# Nanobody variants against a DUF6527 family protein

The target was a DUF6527 family protein from Flavobacteriaceae.

Target sequence: MRALRNIIQNISTHFPWNRYTFRYVEDIPEYPARRILYIVGSIKSSWLLFFKCPCGCDKVIHLNLMEDESPRWSYTMIRNRVNIAPSIHRLKGCKSHFWIKKGRIIWCFH

Starting nanobody, numbered sequentially along the chain: QVQLVESGGGLVQAGGSLRLSCAASGFTRSVWRMEWYRQAPGKEREGSEPSLDSGHGTRYADSVKGRFTISRDNAKNTVYLQMNSLKPEDTAVYYCNVRNVPNPGELEEYWGQGTQVTVSA

Predicted complex (target, then binder):
């Protein structure tokens, strides 16, 4: 069962429609689109990453970018693709656990 | 319980100054994002005010650039909006907003009741 789950997940992460793009926005969007990572604030002073959960539950994920608060995430841009560190682990709801590397979702299996 | 106490609004003549305060209390964790928003008469309140950032980064609308200054006293969980060289176009209800992100997928957001600022010609 684990091997099949891993195969299914790997197929899903390689399809082009599973790749996240990004968009800089000044405030949290009212109607967020799927597969867009919203970088909220300004390009020079971003405070929040905001996006719909990749599991398909339609819940949104908020990640703190501010260095003097905890927990905290960071992002880098390489060739217009977003990398986020550390991994994202929701503690409630769907409890999804994943990395975002080069705009793709890399699932952490338990 | 969470409380946001706004103060400092009122009537002022053009060219005058006001200082708004928003004190937050009752949070079980640090309040780390406090901002001001405004809603002008006949318009909707939206994130259309470029974030009047509470000290974690600053972006001002061109219309208020150089006139409004945001500062924060973290020890008091209070944010201030110093408004100088006020114009009638600054007439609006000013709202304090507090946001906290305790973990992924959780956003806590609070709004004050707003304070009226009226700038007469």
């Amino acid at each position: 069962m684990r091997a099949l789950r891993n195969i299914i997940q790997n197929i899903s992460t390689h399809f082009p429609w599973n790749r996240y793009t990004f968009r800089y926005v000044e405030d949290i969007p009212e109607y967020p689109a799927r597969r867009i990572l919203y970088i909220v604030g300004s390009i020079k002073s971003s405070w929040l990453l905001f996006f719909k959960c990749p599991c398909g539950c339609d819940k949104v994920i908020h990640l703190n970018l501010m260095e003097d608060e905890s927990p905290r995430w960071s992002y880098t841009m390489i060739r217009n693709r977003v990398n986020i560190a550390p991994s994202i682990h929701r503690l409630k709801g769907c409890k999804s656990h994943f990395w975002i590397k080069k705009g793709r979702i890399i699932w952490c299996f338990h | 319980q969470v409380q946001l106490v706004e103060s400092g609004g009122g009537l002022v003549q053009a060219g005058g100054s006001l200082r708004l305060s928003c004190a937050a209390s009752g949070f079980t964790r640090s309040v780390w994002r406090m901002e001001w928003y405004r809603q002008a008469p006949g318009k909707e309140r939206e994130g259309s005010e470029p974030s009047l950032d509470s000290g974690h980064g600053t972006r001002y609308a061109d219309s208020v650039k150089g006139r409004f200054t945001i500062s924060r006293d973290n020890a008091k969980n209070t944010v201030y909006l110093q408004m100088n060289s006020l114009k009638p176009e600054d007439t609006a209800v000013y709202y304090c907003n507090v946001r906290n992100v305790p973990n992924p997928g959780e956003l806590e957001e609070y709004w004050g009741q707003g304070t009226q600022v009226t700038v007469s010609a």

All structures here were predicted, and every binding outcome was computed from their interfaces rather than measured.

## 1. Positions 50, 102 and 105

The first variant changed proline 50 to asparagine in CDR2, plus proline 102 to methionine and glycine 105 to tyrosine in CDR3. The starting design, serving as the reference, had no reliable docking position and hence no assignable contacts. According to the model, these replacements likely diminished binding. The variant's placement was also uncertain, leaving the cause unknown.

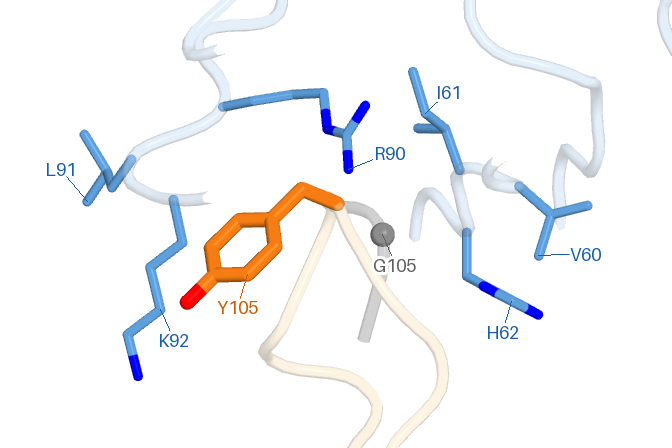
Glycine 105 to tyrosine near target His62, Arg90 and Leu91, with the old side chain gray, the new one orange and target residues blue. In every panel, a dashed line is a polar contact in that particular model; the discussion ignores those that don't recur across predictions.

## 2. Positions 47 and 99

Framework glycine 47 went to leucine and CDR3 arginine 99 to valine, neither having known partners. Predicted affinity seemed lower than the reference's. The complex remained too uncertain to explain why.

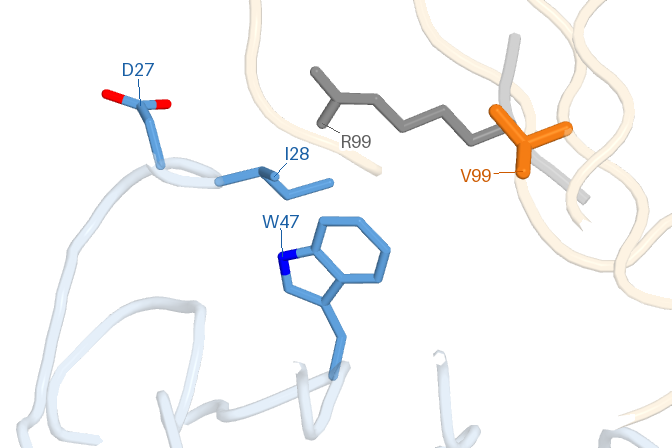
Arginine 99 to valine, with target Asp27, Ile28 and Trp47.

## 3. Position 106

Changing glutamate 106 to lysine reversed a CDR3 charge with no established contacts. Carrying it, the nanobody was probably a weaker binder in the model. Again, no dependable pose emerged.

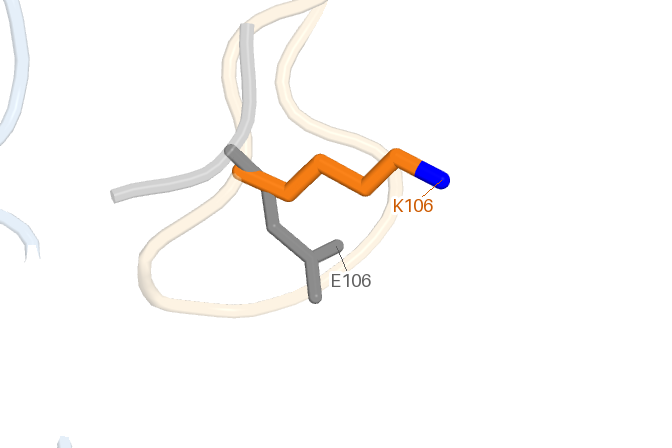
Glutamate 106 to lysine, with the old binder overlaid on the new pose and no target residue near enough to draw.

## 4. Positions 102 and 106

In the still unplaced CDR3, proline 102 went to leucine and glutamate 106 to serine. The pair yielded a looser predicted binder, whose docking also stayed unresolved.

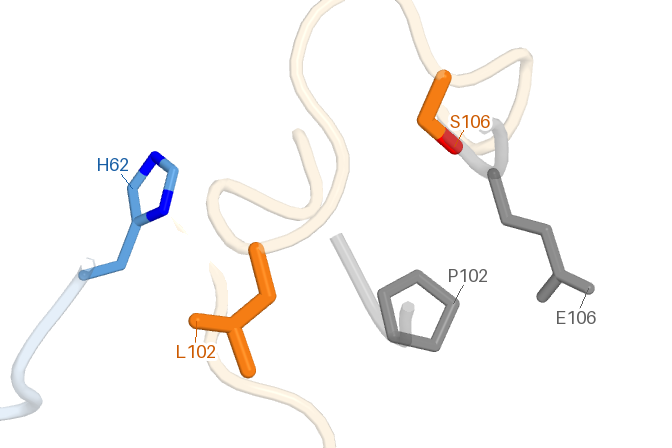
Proline 102 to leucine and glutamate 106 to serine near target His62, with the old binder overlaid on the new pose.

## 5. Positions 104 and 105

Proline 104 went to leucine and glycine 105 to arginine, two CDR3 neighbours without defined contacts. The model suggested that this likely reduced binding. With no trustworthy pose to interpret, the starting design remained the reference.

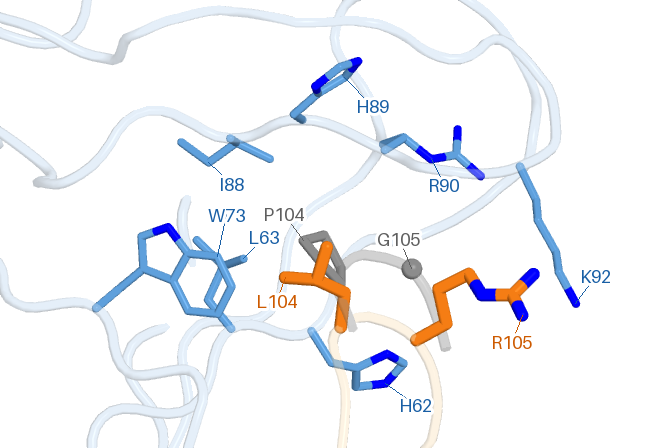
Proline 104 to leucine and glycine 105 to arginine, with target residues including His62, Trp73 and Arg90.

## 6. Positions 50 and 53

This variant changed proline 50 to valine and aspartate 53 to serine, both in CDR2 and without known partners. Its computed affinity appeared higher, and it became the reference.

The nanobody now had a credible pose, although Val50 made no consistent contact and Ser53 only grazed target Met66. Removing a negative charge near target Asp68 and Glu69 may have helped, as may freeing the backbone from proline.

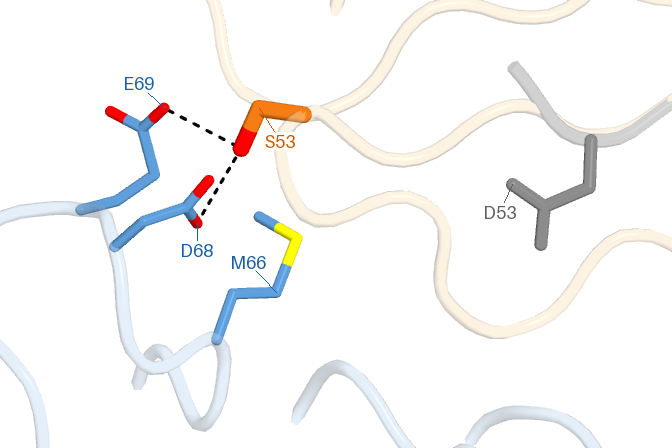
Aspartate 53 to serine beside target Met66, Asp68 and Glu69, with the old binder overlaid on the new pose.

## 7. Position 105

Glycine 105, which brushed target Val60, Ile61 and His62 from CDR3, went to aspartate. With this replacement, the model indicated a probably stronger binder, which became the reference.

Asp105 lay against target Arg90, Leu91 and Lys92, forming a salt bridge with the arginine and hydrogen bonds to the backbone of the other two. Binder Val101, Asn103 and Pro104 also gained contacts. A short carboxylate suits both a basic loop and exposed backbone amides, so it plausibly anchored CDR3. Tyrosine and arginine, tried earlier alongside other replacements, lacked that chemistry.

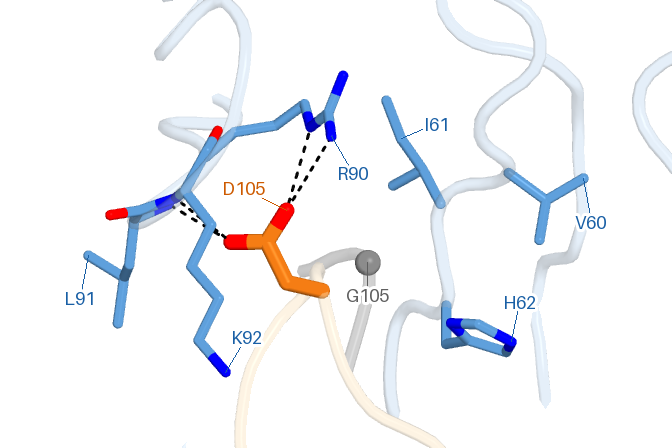
Glycine 105 to aspartate, with target Val60 to His62 and Arg90 to Lys92.

## 8. Position 107

CDR3 leucine 107, which rested on target Ile28, Trp47 and His62, went to glycine. This yielded a much looser predicted binder. The model could no longer place the nanobody reliably, presumably because glycine removed hydrophobic packing and made the loop more flexible.

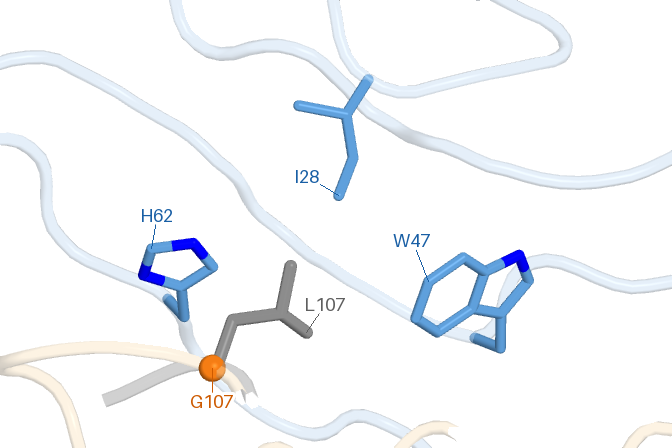
Leucine 107 to glycine, with target Ile28, Trp47 and His62.

## 9. Positions 99 and 101

In CDR3, arginine 99 went to glutamine and valine 101 to isoleucine. Arg99 had paired with target Asp27 and leaned on Trp47, while Val101 had contacted target Leu48, His62 and Asn64. By the model's account, binding likely declined.

Gln99 kept no stable contact, Ile101 lost target Asn64, and binder Glu49 now sat near target Asp27. Exchanging a salt bridge for like-charge repulsion could explain the decline, though the isoleucine may have contributed.

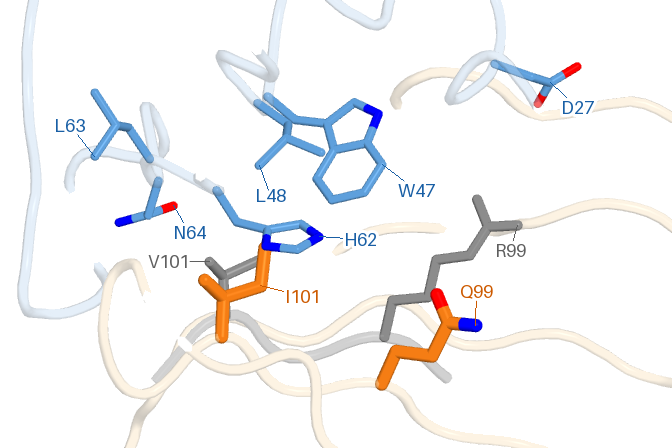
Valine 101 to isoleucine and arginine 99 to glutamine, with target residues including Asp27, Trp47 and Asn64.

## 10. Positions 49 and 52

Framework glutamate 49, with no consistent partner, went to alanine. CDR2 leucine 52, lightly touching target Trp47 and Met66, went to serine. Predicted affinity was seemingly far higher, and this variant became the reference.

The pose shifted. Ser52 hydrogen-bonded to target Asp68 and packed against Glu69, while Ala49 stayed uninvolved. Binder Arg33, in CDR1, gained hydrogen bonds to target Asn64 and the Trp47 backbone, although CDR3 lost some packing on target Trp47 and Leu48. A small hydroxyl side chain probably suited the acidic loop, and shedding Glu49's charge may also have helped.

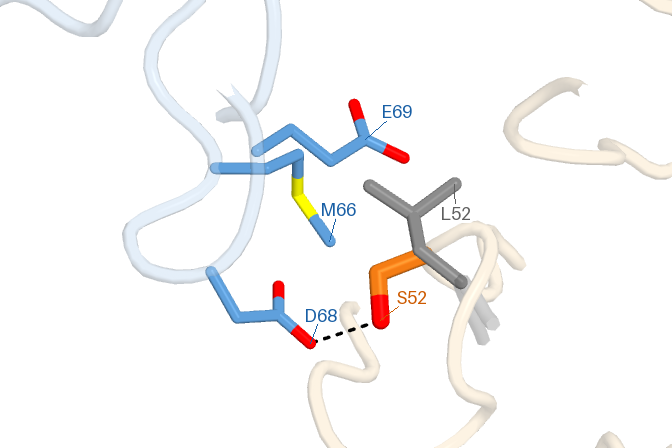
Leucine 52 to serine beside target Met66, Asp68 and Glu69, with the old binder overlaid on the new pose.

## 11. Positions 51, 108 and 109

Serine 51 went to isoleucine in CDR2, with glutamate 108 to leucine and glutamate 109 to arginine in CDR3. None had engaged the target consistently. Carrying all three, the nanobody was expected to bind more weakly.

Arg109 formed a salt bridge with target Asp27, Ile51 skimmed target Met66, and Leu108 found no partner. Binder Arg99 slipped off target Ile28, but the contacts did not clearly explain the decline.

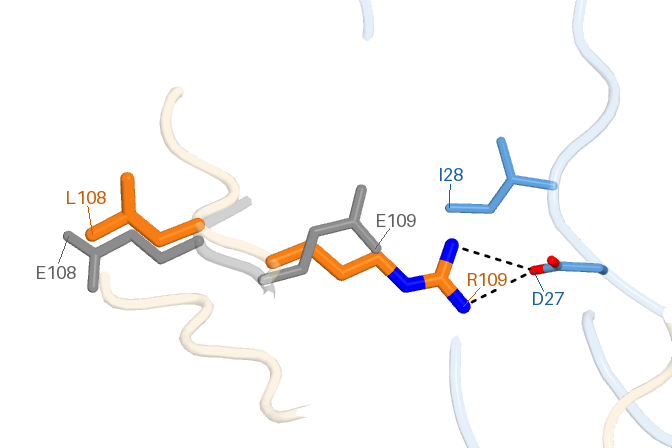
Glutamate 109 to arginine and glutamate 108 to leucine, with target Asp27 and Ile28.

## 12. Positions 99 and 103

In CDR3, arginine 99 went to alanine and asparagine 103 to serine. Arg99 had engaged target Asp27 and Ile28, and Asn103 had rested on target Leu91. The replacements yielded a predicted binder roughly equivalent to the reference, which was retained.

Ala99 lost its contacts, and Ser103 only brushed target His62, Pro71 and Leu91. New packing by binder Ser53 on target Glu69 and binder Asp105 on target Leu91 may have compensated. Arg99 thus seemed dispensable in this setting.

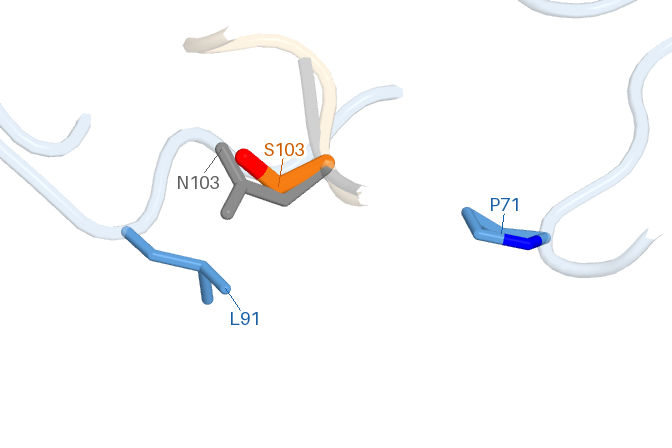
Asparagine 103 to serine, with target Pro71 and Leu91.

## 13. Positions 48, 107 and 109

This variant changed framework serine 48 to isoleucine, plus leucine 107 to phenylalanine and glutamate 109 to arginine in CDR3. Only Leu107 had a steady contact, with target His62. From the modelling, the combination likely enhanced binding, and it became the reference.

Ile48 stayed out of contact, Phe107 packed on target His62, and Arg109 took over the salt bridge to target Asp27 from binder Arg99. Binder Ser52 gained packing on target Met66, and binder Ser53 a hydrogen bond to target Glu69. An aromatic ring can suit a histidine, but no replacement was isolated, and Arg109 had also appeared in the unsuccessful variant 11.

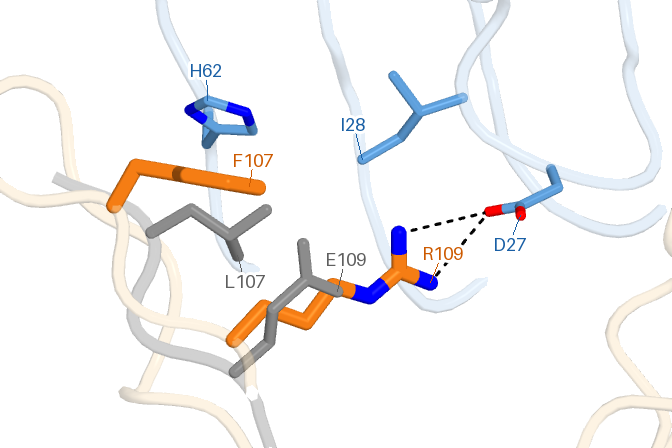
Leucine 107 to phenylalanine and glutamate 109 to arginine, with target Asp27, Ile28 and His62.

## 14. Position 50

CDR2 valine 50, by now nestled against target Trp47 and Met66, went to isoleucine. Computed affinity seemed about the same, so valine stayed. Isoleucine kept both partners, suggesting that this hydrophobic patch accepted the extra carbon without benefiting.

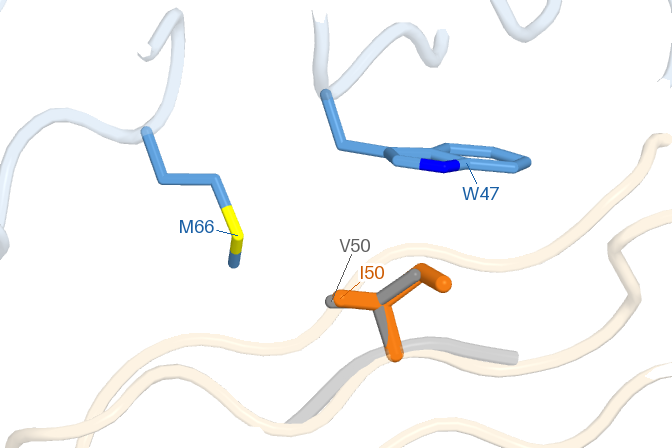
Valine 50 to isoleucine, with target Trp47 and Met66.

## 15. Positions 52, 101 and 102

Serine 52 went to methionine, valine 101 to histidine and proline 102 to leucine. In CDR2, Ser52 had hydrogen-bonded to target Asp68 and contacted Met66 and Glu69. In CDR3, Val101 had touched target Asn64 and Glu69, while Pro102 had covered target Leu48 and His62 to Asn64, bonding backbone to backbone with Asn64. So modified, the nanobody was probably a far weaker binder in the model.

Met52 kept the packing but lost the hydrogen bond, His101 retained only target Asn64, and Leu102 merely grazed target Pro71. Binder Arg33 also lost its salt bridge to target Glu69. Disrupting both loops likely outweighed the gains, including a renewed salt bridge from binder Asp105 to target Arg90.

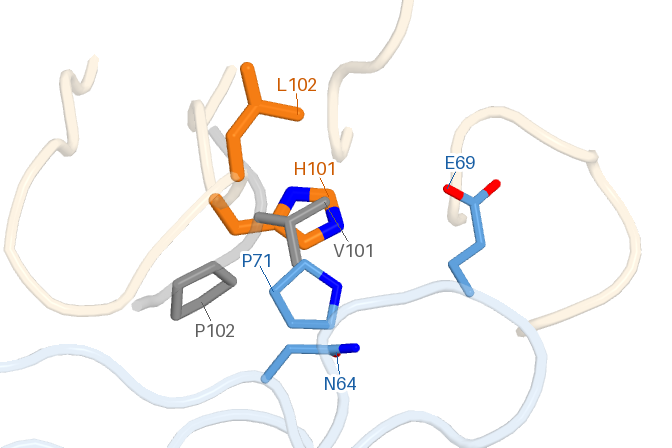
Proline 102 to leucine and valine 101 to histidine near target Asn64, Glu69 and Pro71, with the old binder overlaid on the new pose.

## 16. Positions 53 and 103

CDR2 serine 53 went to alanine and CDR3 asparagine 103 to proline. Ser53 had held target Glu69 through packing and both side-chain and backbone hydrogen bonds. Asn103 had touched target Pro71 and paired with the His62 backbone. These replacements gave a looser predicted binder.

Ala53 kept only its backbone bond. Pro103, lacking an amide hydrogen, lost the pairing with target His62, which passed to binder Pro104, while binder Pro102 shed some packing. Either the missing hydroxyl or the shifted loop could have been responsible.

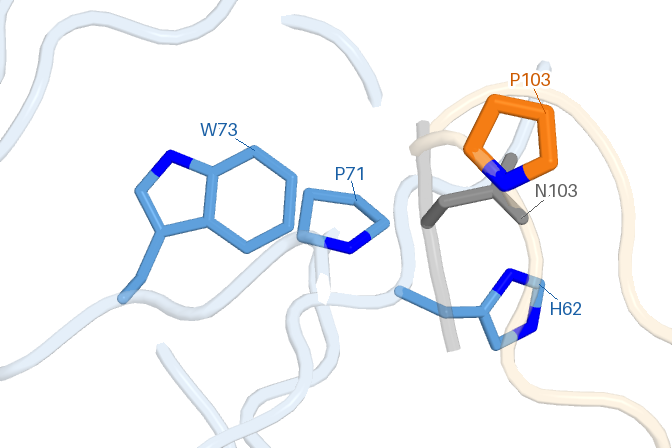
Asparagine 103 to proline, with target His62, Pro71 and Trp73.

## 17. Positions 46, 101 and 102

Framework glutamate 46, which lay against target Glu26, went to valine. In CDR3, valine 101 went to leucine and proline 102 to asparagine; the former had touched target Asn64 and Glu69, the latter target Leu48 and His62 to Asn64. The model indicated that binding likely weakened.

Val46 kept its partner, and Leu101 exchanged target Glu69 for Leu48. Asn102 only skimmed target Pro71, and the backbone bond to target His62 again moved from binder Asn103 to Pro104. Binder Arg45 also lost its salt bridge to target Asp27. The resemblance to variant 15 suggested that Val101 and Pro102 helped seat CDR3, though neither was tested alone.

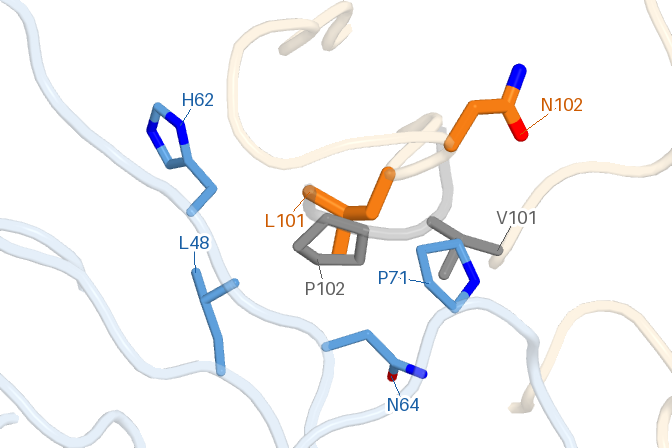
Proline 102 to asparagine and valine 101 to leucine near target Leu48, His62, Asn64 and Pro71, with the old binder overlaid on the new pose.

## The best design

Variant 13, which also carried the replacements from variants 6, 7 and 10, was the best overall. It had a confidently modelled interface and far stronger predicted binding than the starting design.

Final sequence: QVQLVESGGGLVQAGGSLRLSCAASGFTRSVWRMEWYRQAPGKEREGIAVSSSSGHGTRYADSVKGRFTISRDNAKNTVYLQMNSLKPEDTAVYYCNVRNVPNPDEFERYWGQGTQVTVSA

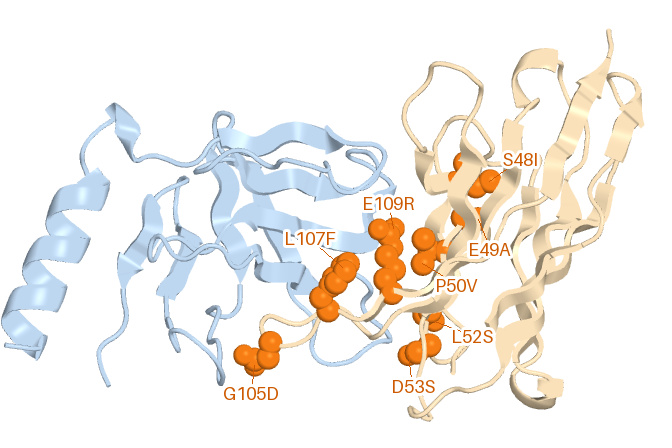
The final complex, with the target pale blue, the binder pale orange and side chains differing from the start as orange spheres.

## What the predictions favored

In CDR3, the predictions favored aspartate at 105 against the target's Arg90 to Lys92 loop, where its backbone hydrogen bonds persisted in the final design although the salt bridge did not. Position 107 wanted a large hydrophobic side chain over target His62. Between binder positions 101 and 104, the existing Val101, Pro102 and Asn103 followed the target's His62 to Asn64 strand, and Pro104 packed among target Ile61, Leu63, Trp73 and Ile88.

In CDR2, small hydroxyl side chains at 52 and 53 suited target Asp68 and Glu69, and either valine or isoleucine at 50 covered target Trp47 and Met66. Binder arginines met the target's acids: Arg33 at Glu69, Arg59 at Glu67, and Arg45 and Arg109 at Asp27.

The clearest thing to avoid was glycine at 107. Evidence from combined replacements also argued against acidic binder residues at 49 or 53, bulky hydrophobic ones at 52, proline at 103, and disturbing Val101 and Pro102. Adding a salt bridge did not by itself ensure better predicted binding.